User: The target is Gar-IM from Bacillota: MFKKKIEDEEILSKMYDFILDTAISERERKIGMMAKKDLERGKYTVAVVNKFSISLQREAMKNGLTPTASDFYHVLESILNEIAPFGTNRGSSLSQNSYLN

The starting design is a 92-residue minibinder: NEEEEAELGFGVSPEDIRLMRTIARMLVKVLSRSDAKGLLRAAKEDNEKEFVKVLVKARKGVSKRDLGKFVEFFPDEDAAKVQIFILERLIQ

In silico complex, binder last:
Amino acid sequence: MFKKKIEDEEILSKMYDFILDTAISERERKIGMMAKKDLERGKYTVAVVNKFSISLQREAMKNGLTPTASDFYHVLESILNEIAPFGTNRGSSLSQNSYLN
Amino acid sequence: NEEEEAELGFGVSPEDIRLMRTIARMLVKVLSRSDAKGLLRAAKEDNEKEFVKVLVKARKGVSKRDLGKFVEFFPDEDAAKVQIFILERLIQ
């Protein structure tokens, strides 16, 4: 059975779930809002999801993540595994590509 | 006050104002009066966590896409003022 590639609309749906979570921090919600706006504006999906992932990784290093945001980081990595081309630099501290700062 | 009212909506597109009004009408219809007042209070107090907590109670009657768009106005100072104005008039 062919596994169907996740589409932008489903990724957006997951981002809305994240943004509306009552337990995430204000910084985590801001990251989600910025990523959602980029995706809605038609920016390259892999780049948006990767930037979101990196932003959560950096936030984890600076302030720690709420349990919801930590779980969502795993969701973003799963999405990248599905949609990212070979050699994409993902969730690495090697990148300065973050939504905050 | 009249100058403040005349400046209401400055920096917010007519499209965004229509969207806020549409979503606000749905929220007030779905939420209890107490919750609608709580939403307005949270907006006036700049209390994002409480705003979201009350907002998601409308989830059964308002799509998460619309709720997400409504919460996105909260951090924008100009949009938040319009949002408060709209909610005040609907909740009277």

Where do they meet?

Advisor: Mainly along binder helices 4 and 5. The binder's V52, V56 and L67 gather around target L20, while its V71 and P75 rest on target M33 and its K64 and R65 lie against target Y16. Salt bridges border this hydrophobic patch, joining binder E48, K64, K69 and E72 to target R29, D17, E40 and K36, respectively. All structures and mutation effects here are computed predictions, not measurements.

User: Each variant is made from and compared with the best design so far, the template. What does K49W do?

Advisor: It is predicted to weaken binding. K49, on helix 4, only grazes target A23, I24 and S25, and tryptophan likewise skims I24, S25 and E26. The large ring seems to find nowhere to bury itself.

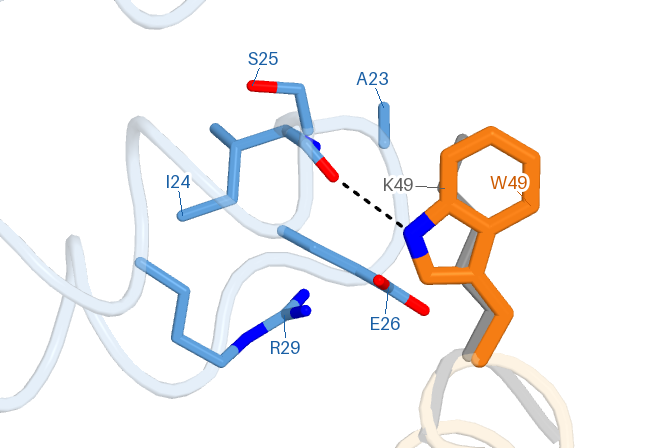
K49W near target A23, I24, S25 and E26, with the old side chain gray, the new one orange and target residues blue. The close-ups each come from a single predicted structure, whose polar contacts are dashed; only those that persist from model to model count as bonds in the text.

User: And G68F?

Advisor: The calculation strongly disfavors it. G68, on helix 5, lightly touches target Y16 and L20, and with phenylalanine the binder cannot be placed reliably. The gap is probably too narrow for an aromatic ring.

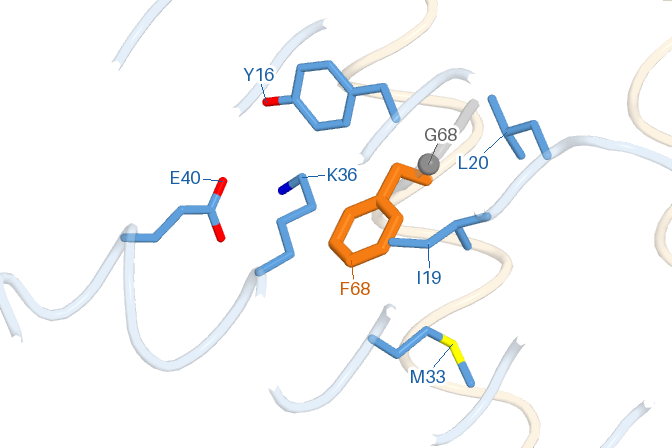
G68F among target Y16, I19, L20, M33 and K36.

User: What about L55F with V71A?

Advisor: The pair is predicted to destabilize the complex greatly. In the template, L55 on helix 4 brushes target L20, and V71 rests on target M33. The variant has no dependable binding geometry, which could reflect crowding at 55, lost packing at 71, or both.

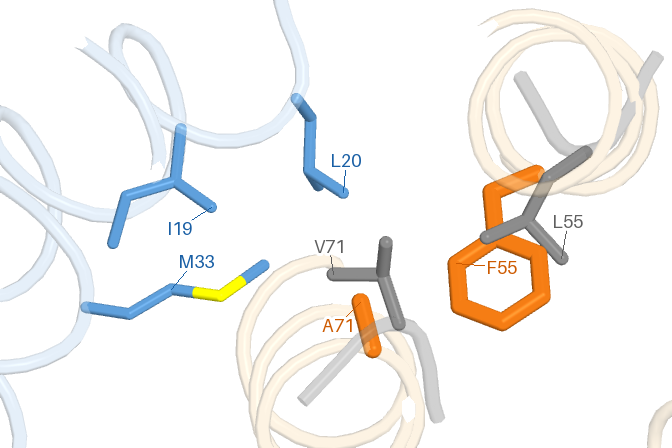
L55F and V71A beside target I19, L20 and M33.

User: E48H with V71K?

Advisor: These are predicted to impair binding severely, leaving the binder's placement uncertain. A mostly neutral histidine would give up E48's salt bridge to target R29, and lysine would put a charge where V71 meets the nonpolar target M33. Their effects cannot be separated here.

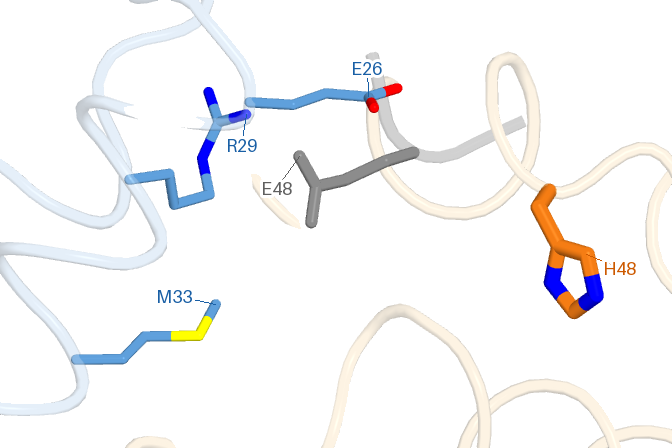
E48H laid onto the template's pose, near target E26, R29 and M33.

User: How do P14A and D46A fare?

Advisor: Together they are favored by the calculation, and this variant becomes the template. Neither position 14 in helix 2 nor position 46 in a loop keeps contact with the target, before or after, so contacts do not explain the gain. Alanine suits a helix better than proline, but neither mutation can be credited alone.

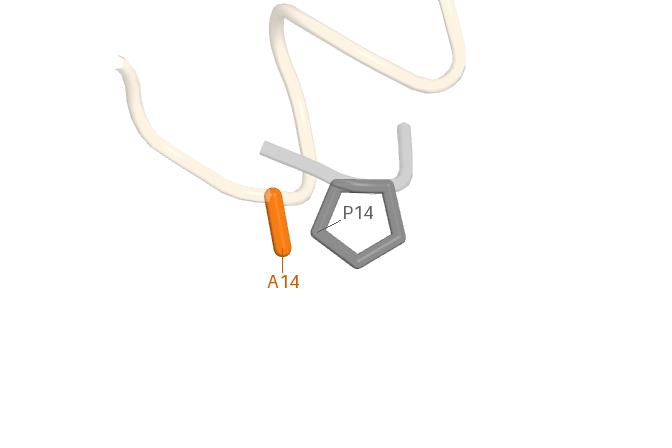
P14A, with no target residue close enough to draw.

User: R65F with V71E?

Advisor: This combination is predicted to weaken binding sharply, and no trustworthy arrangement emerges. R65 lies against target Y16, where a rigid ring may fit less well than a flexible chain. Glutamate at 71 would also bring a charge against target M33, probably at a cost in lost hydration.

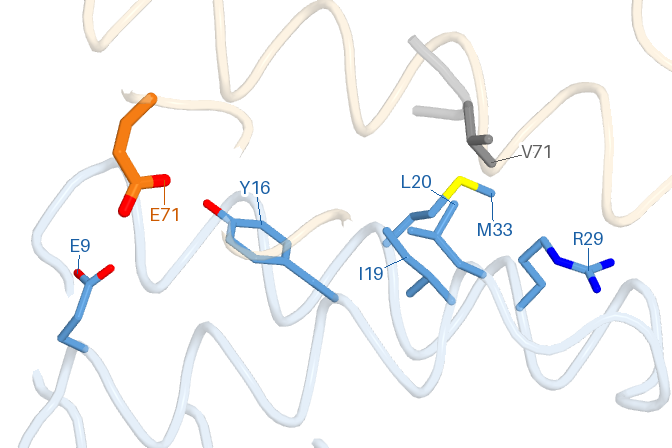
V71E laid onto the template's pose, near target I19, L20, R29 and M33.

User: What happens with K49I and V52K?

Advisor: They are heavily disfavored by the calculation. K49 only skirts the target's T22 to I24 loop, whereas V52 sits against target L20 and R29. Lysine at 52 would face both a hydrocarbon and a like charge, a plausible cause, though the variant yields no reliable structure and neither mutation is isolated.

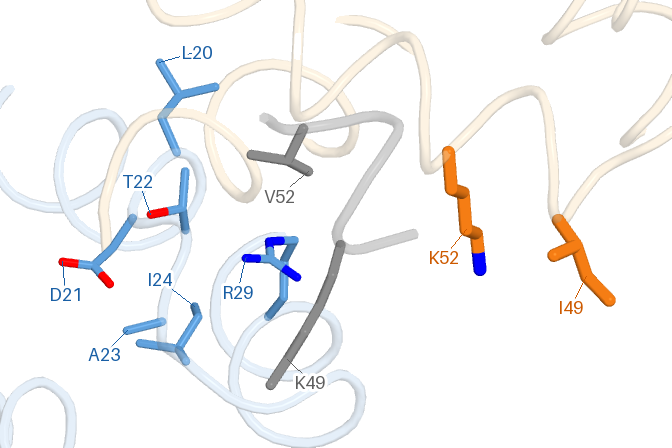
K49I and V52K laid onto the template's pose, near target L20, T22, A23, I24 and R29.

User: F10G with G38R?

Advisor: This pair is predicted to strengthen binding, and both mutations join the template. Position 10 is in a loop and 38 is in helix 3, and neither the old nor the new residues engage the target steadily. The effect may come through the binder's own fold, but the contacts offer no explanation.

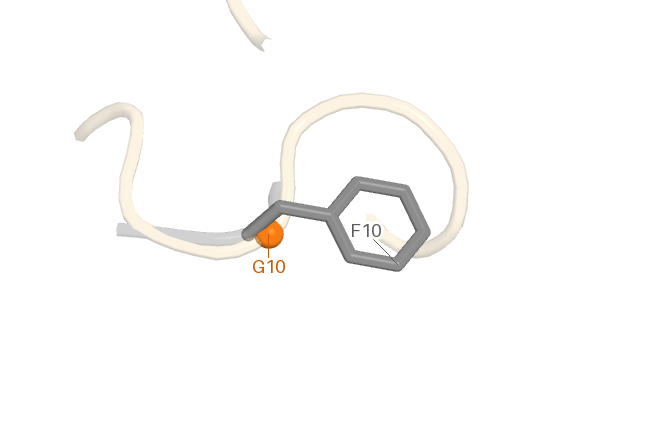
F10G, with no target residue near enough to show.

User: What does V71S do?

Advisor: It is predicted to destabilize the complex severely. In this template V71 lightly touches target I19, L20, R29 and M33, while the serine variant cannot be positioned with confidence. Since nothing else changes, this suggests that a nonpolar side chain matters at 71 even when its contacts look light.

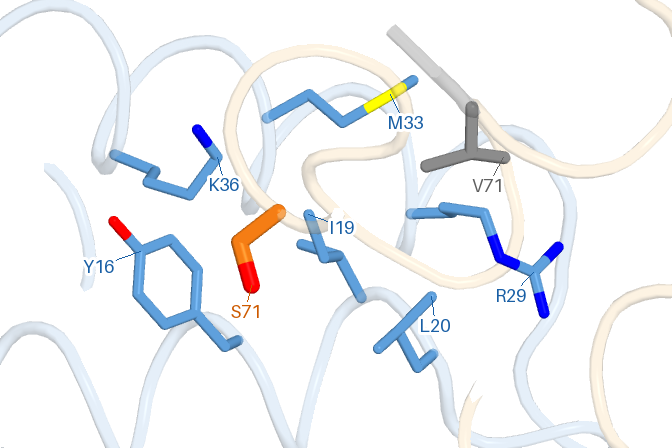
V71S laid onto the template's pose, among target I19, L20, R29 and M33.

User: And A80K?

Advisor: The calculation disfavors it by a wide margin. A80, on helix 6, has no lasting target contact. Lysine forms a salt bridge with target D17 and leans on L20, but the binder shifts and its V52 loses contact with target T22. The new contacts apparently come at the expense of the overall fit.

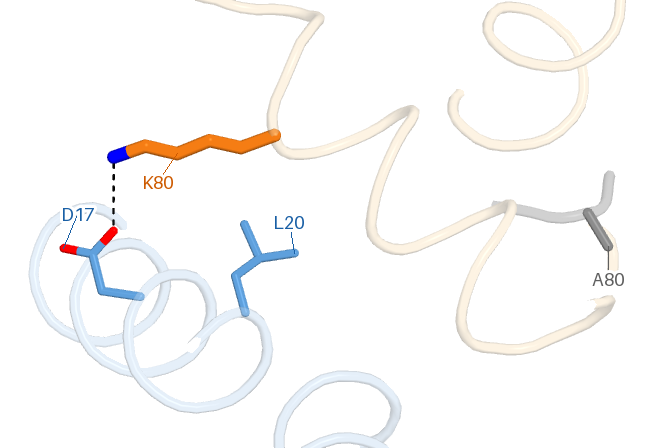
A80K near target D17 and L20, with the old binder laid onto the new pose.

User: What about G68A?

Advisor: It is predicted to improve binding and is carried into the template. Glycine only brushes target I19 and L20, whereas alanine nestles against target Y16 and K36. Binder V71 also settles onto target I19, although binder E72 leaves target M33. The methyl group probably fills a small gap, and it may steady helix 5 too.

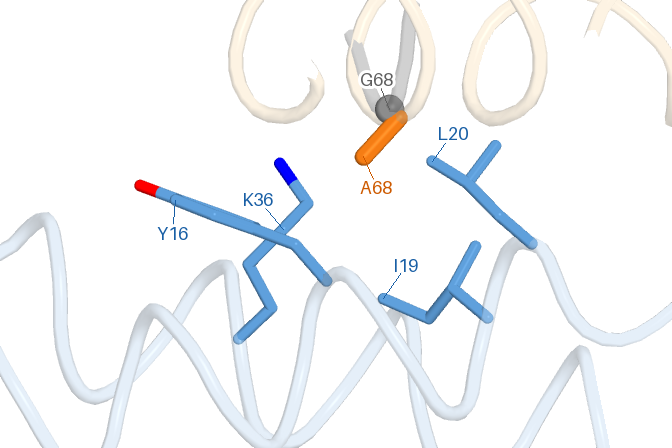
G68A beside target Y16, I19, L20 and K36.

User: I91L?

Advisor: Predicted binding is essentially unchanged, so the template keeps I91. Neither side chain at this helix 6 position holds a contact with the target, and the two are chemically much alike.

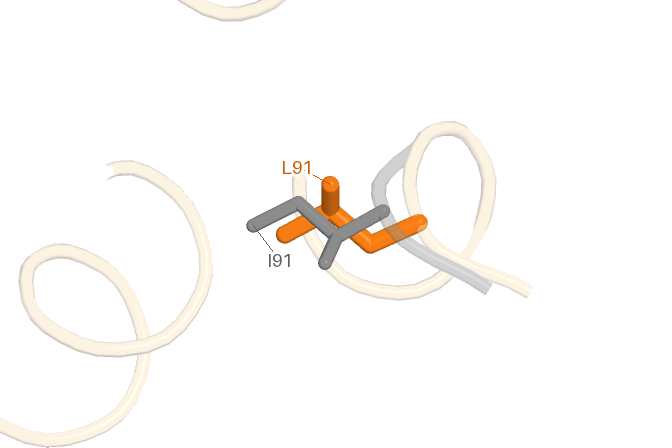
I91L, with no target residue within drawing range.

User: How does A68I fare?

Advisor: It is predicted to impair binding. Alanine meets target Y16 and K36, while isoleucine reaches Y16, I19, L20 and M33. Binder K64 gains target L20 and binder E72 regains target M33, but K64 loses its packing against target S13 and D17, and V71 loses target I19. The branched side chain seems to displace its neighbors from better positions.

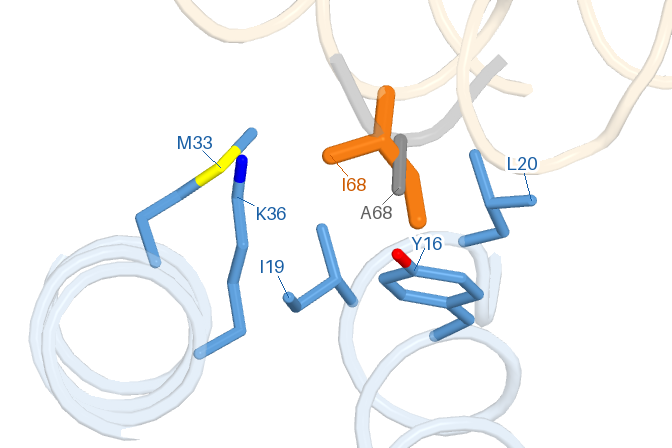
A68I among target Y16, I19, L20, M33 and K36.

User: K53S with K64L?

Advisor: Together they are predicted to weaken binding greatly, with no credible bound arrangement. K53, on helix 4, hardly reaches target T22. K64, however, hydrogen-bonds to target S13, lies along Y16 and pairs with D17. Leucine can make neither polar interaction, which may explain the loss, though K53S could contribute.

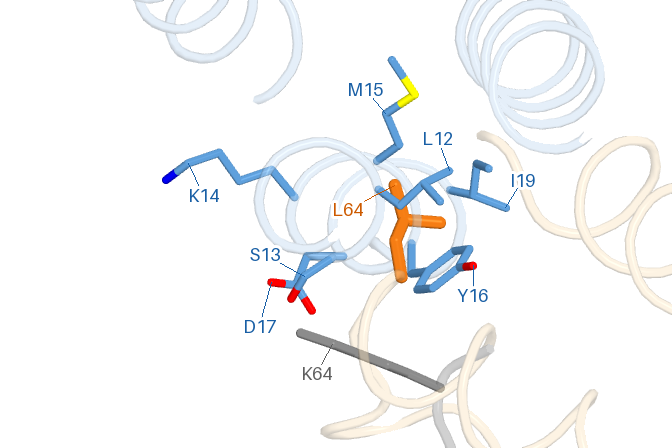
K64L laid onto the template's pose, near target S13, Y16 and D17.

User: What about A68L with E72D?

Advisor: The calculation strongly disfavors this variant. Leucine keeps alanine's contacts and adds target I19 and L20, while the shorter acid at 72 moves its salt bridge from target K36 to K37 and touches M33. Binder R59 now pairs with target D17, but binder K64 trades packing against target S13 and D17 for L20, and binder E48 loses packing against target E26. The change at K64 echoes A68I and suggests crowding at 68, although E72D may share the blame.

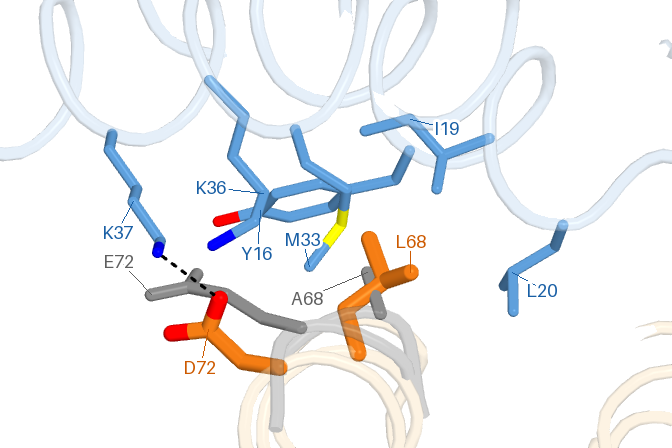
A68L and E72D near target Y16, I19, L20, M33, K36 and K37.

User: And E48N?

Advisor: The calculation is about neutral on it, and E48 stays in the template. Glutamate forms a salt bridge with target R29 but sits near the like-charged target E26. Asparagine hydrogen-bonds to R29 and still touches E26, so relief from repulsion may offset the lost bridge.

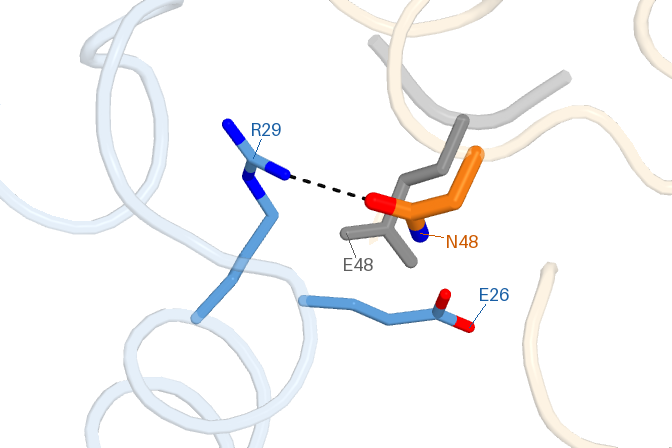
E48N beside target E26 and R29.

User: E48Y with K64V?

Advisor: These are predicted to destabilize the complex drastically, and its geometry becomes uncertain. Tyrosine would replace E48's salt bridge to target R29 with a bulky ring, and valine cannot reproduce K64's polar links to target S13 and D17. Either loss could be responsible.

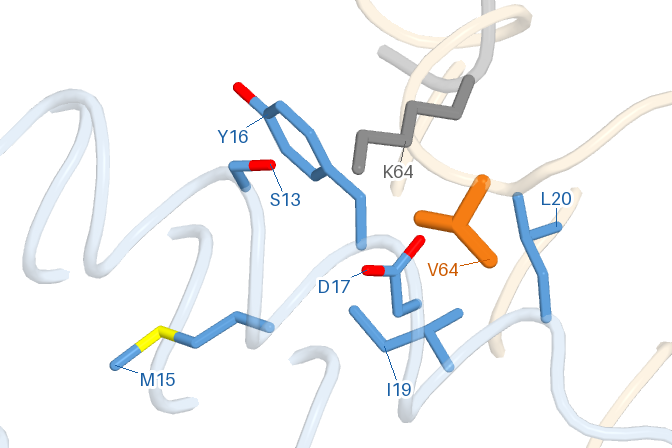
K64V laid onto the template's pose, near target S13, Y16 and D17.

User: Which design comes out best overall?

Advisor: The template carrying F10G, P14A, G38R, D46A and G68A. The calculation favors it far above the start, and its interface is predicted with confidence.

Its sequence is: NEEEEAELGGGVSAEDIRLMRTIARMLVKVLSRSDAKRLLRAAKEANEKEFVKVLVKARKGVSKRDLAKFVEFFPDEDAAKVQIFILERLIQ

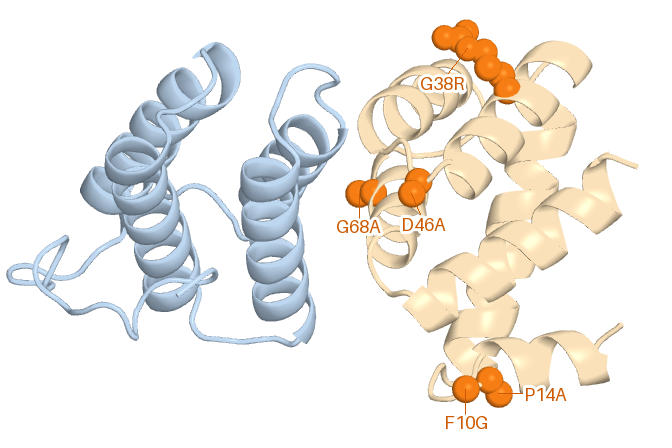
The whole final complex, with the target pale blue, the binder pale orange and side chains that differ from the start as orange spheres.

User: So what does this target want from a binder?

Advisor: The predictions favor a snug nonpolar center, with binder V52, V56 and L67 around target L20, V71 against target I19, R29 and M33, and P75 on target M33. At binder position 68, alanine does better than glycine, isoleucine or phenylalanine, so a methyl group appears to be the size that fits beside target Y16 and K36.

Around that center, the favored design has polar partners: binder K64 for target S13 and D17, binder E72 for target K36, and glutamate at 48 for target R29, where asparagine serves about as well. The evidence for V52, K64 and E72 is less direct because they change only in paired mutations, and V56, L67 and P75 are never varied. Changes away from the interface can also be favored, for reasons the contacts do not reveal.

The predictions argue against polar or charged residues at 71, bulk at 68, tryptophan at 49 and lysine at 80, and more tentatively against lysine at 52 or a nonpolar residue at 64. They disfavor added contacts that shift the binder or pull K64 from its packing.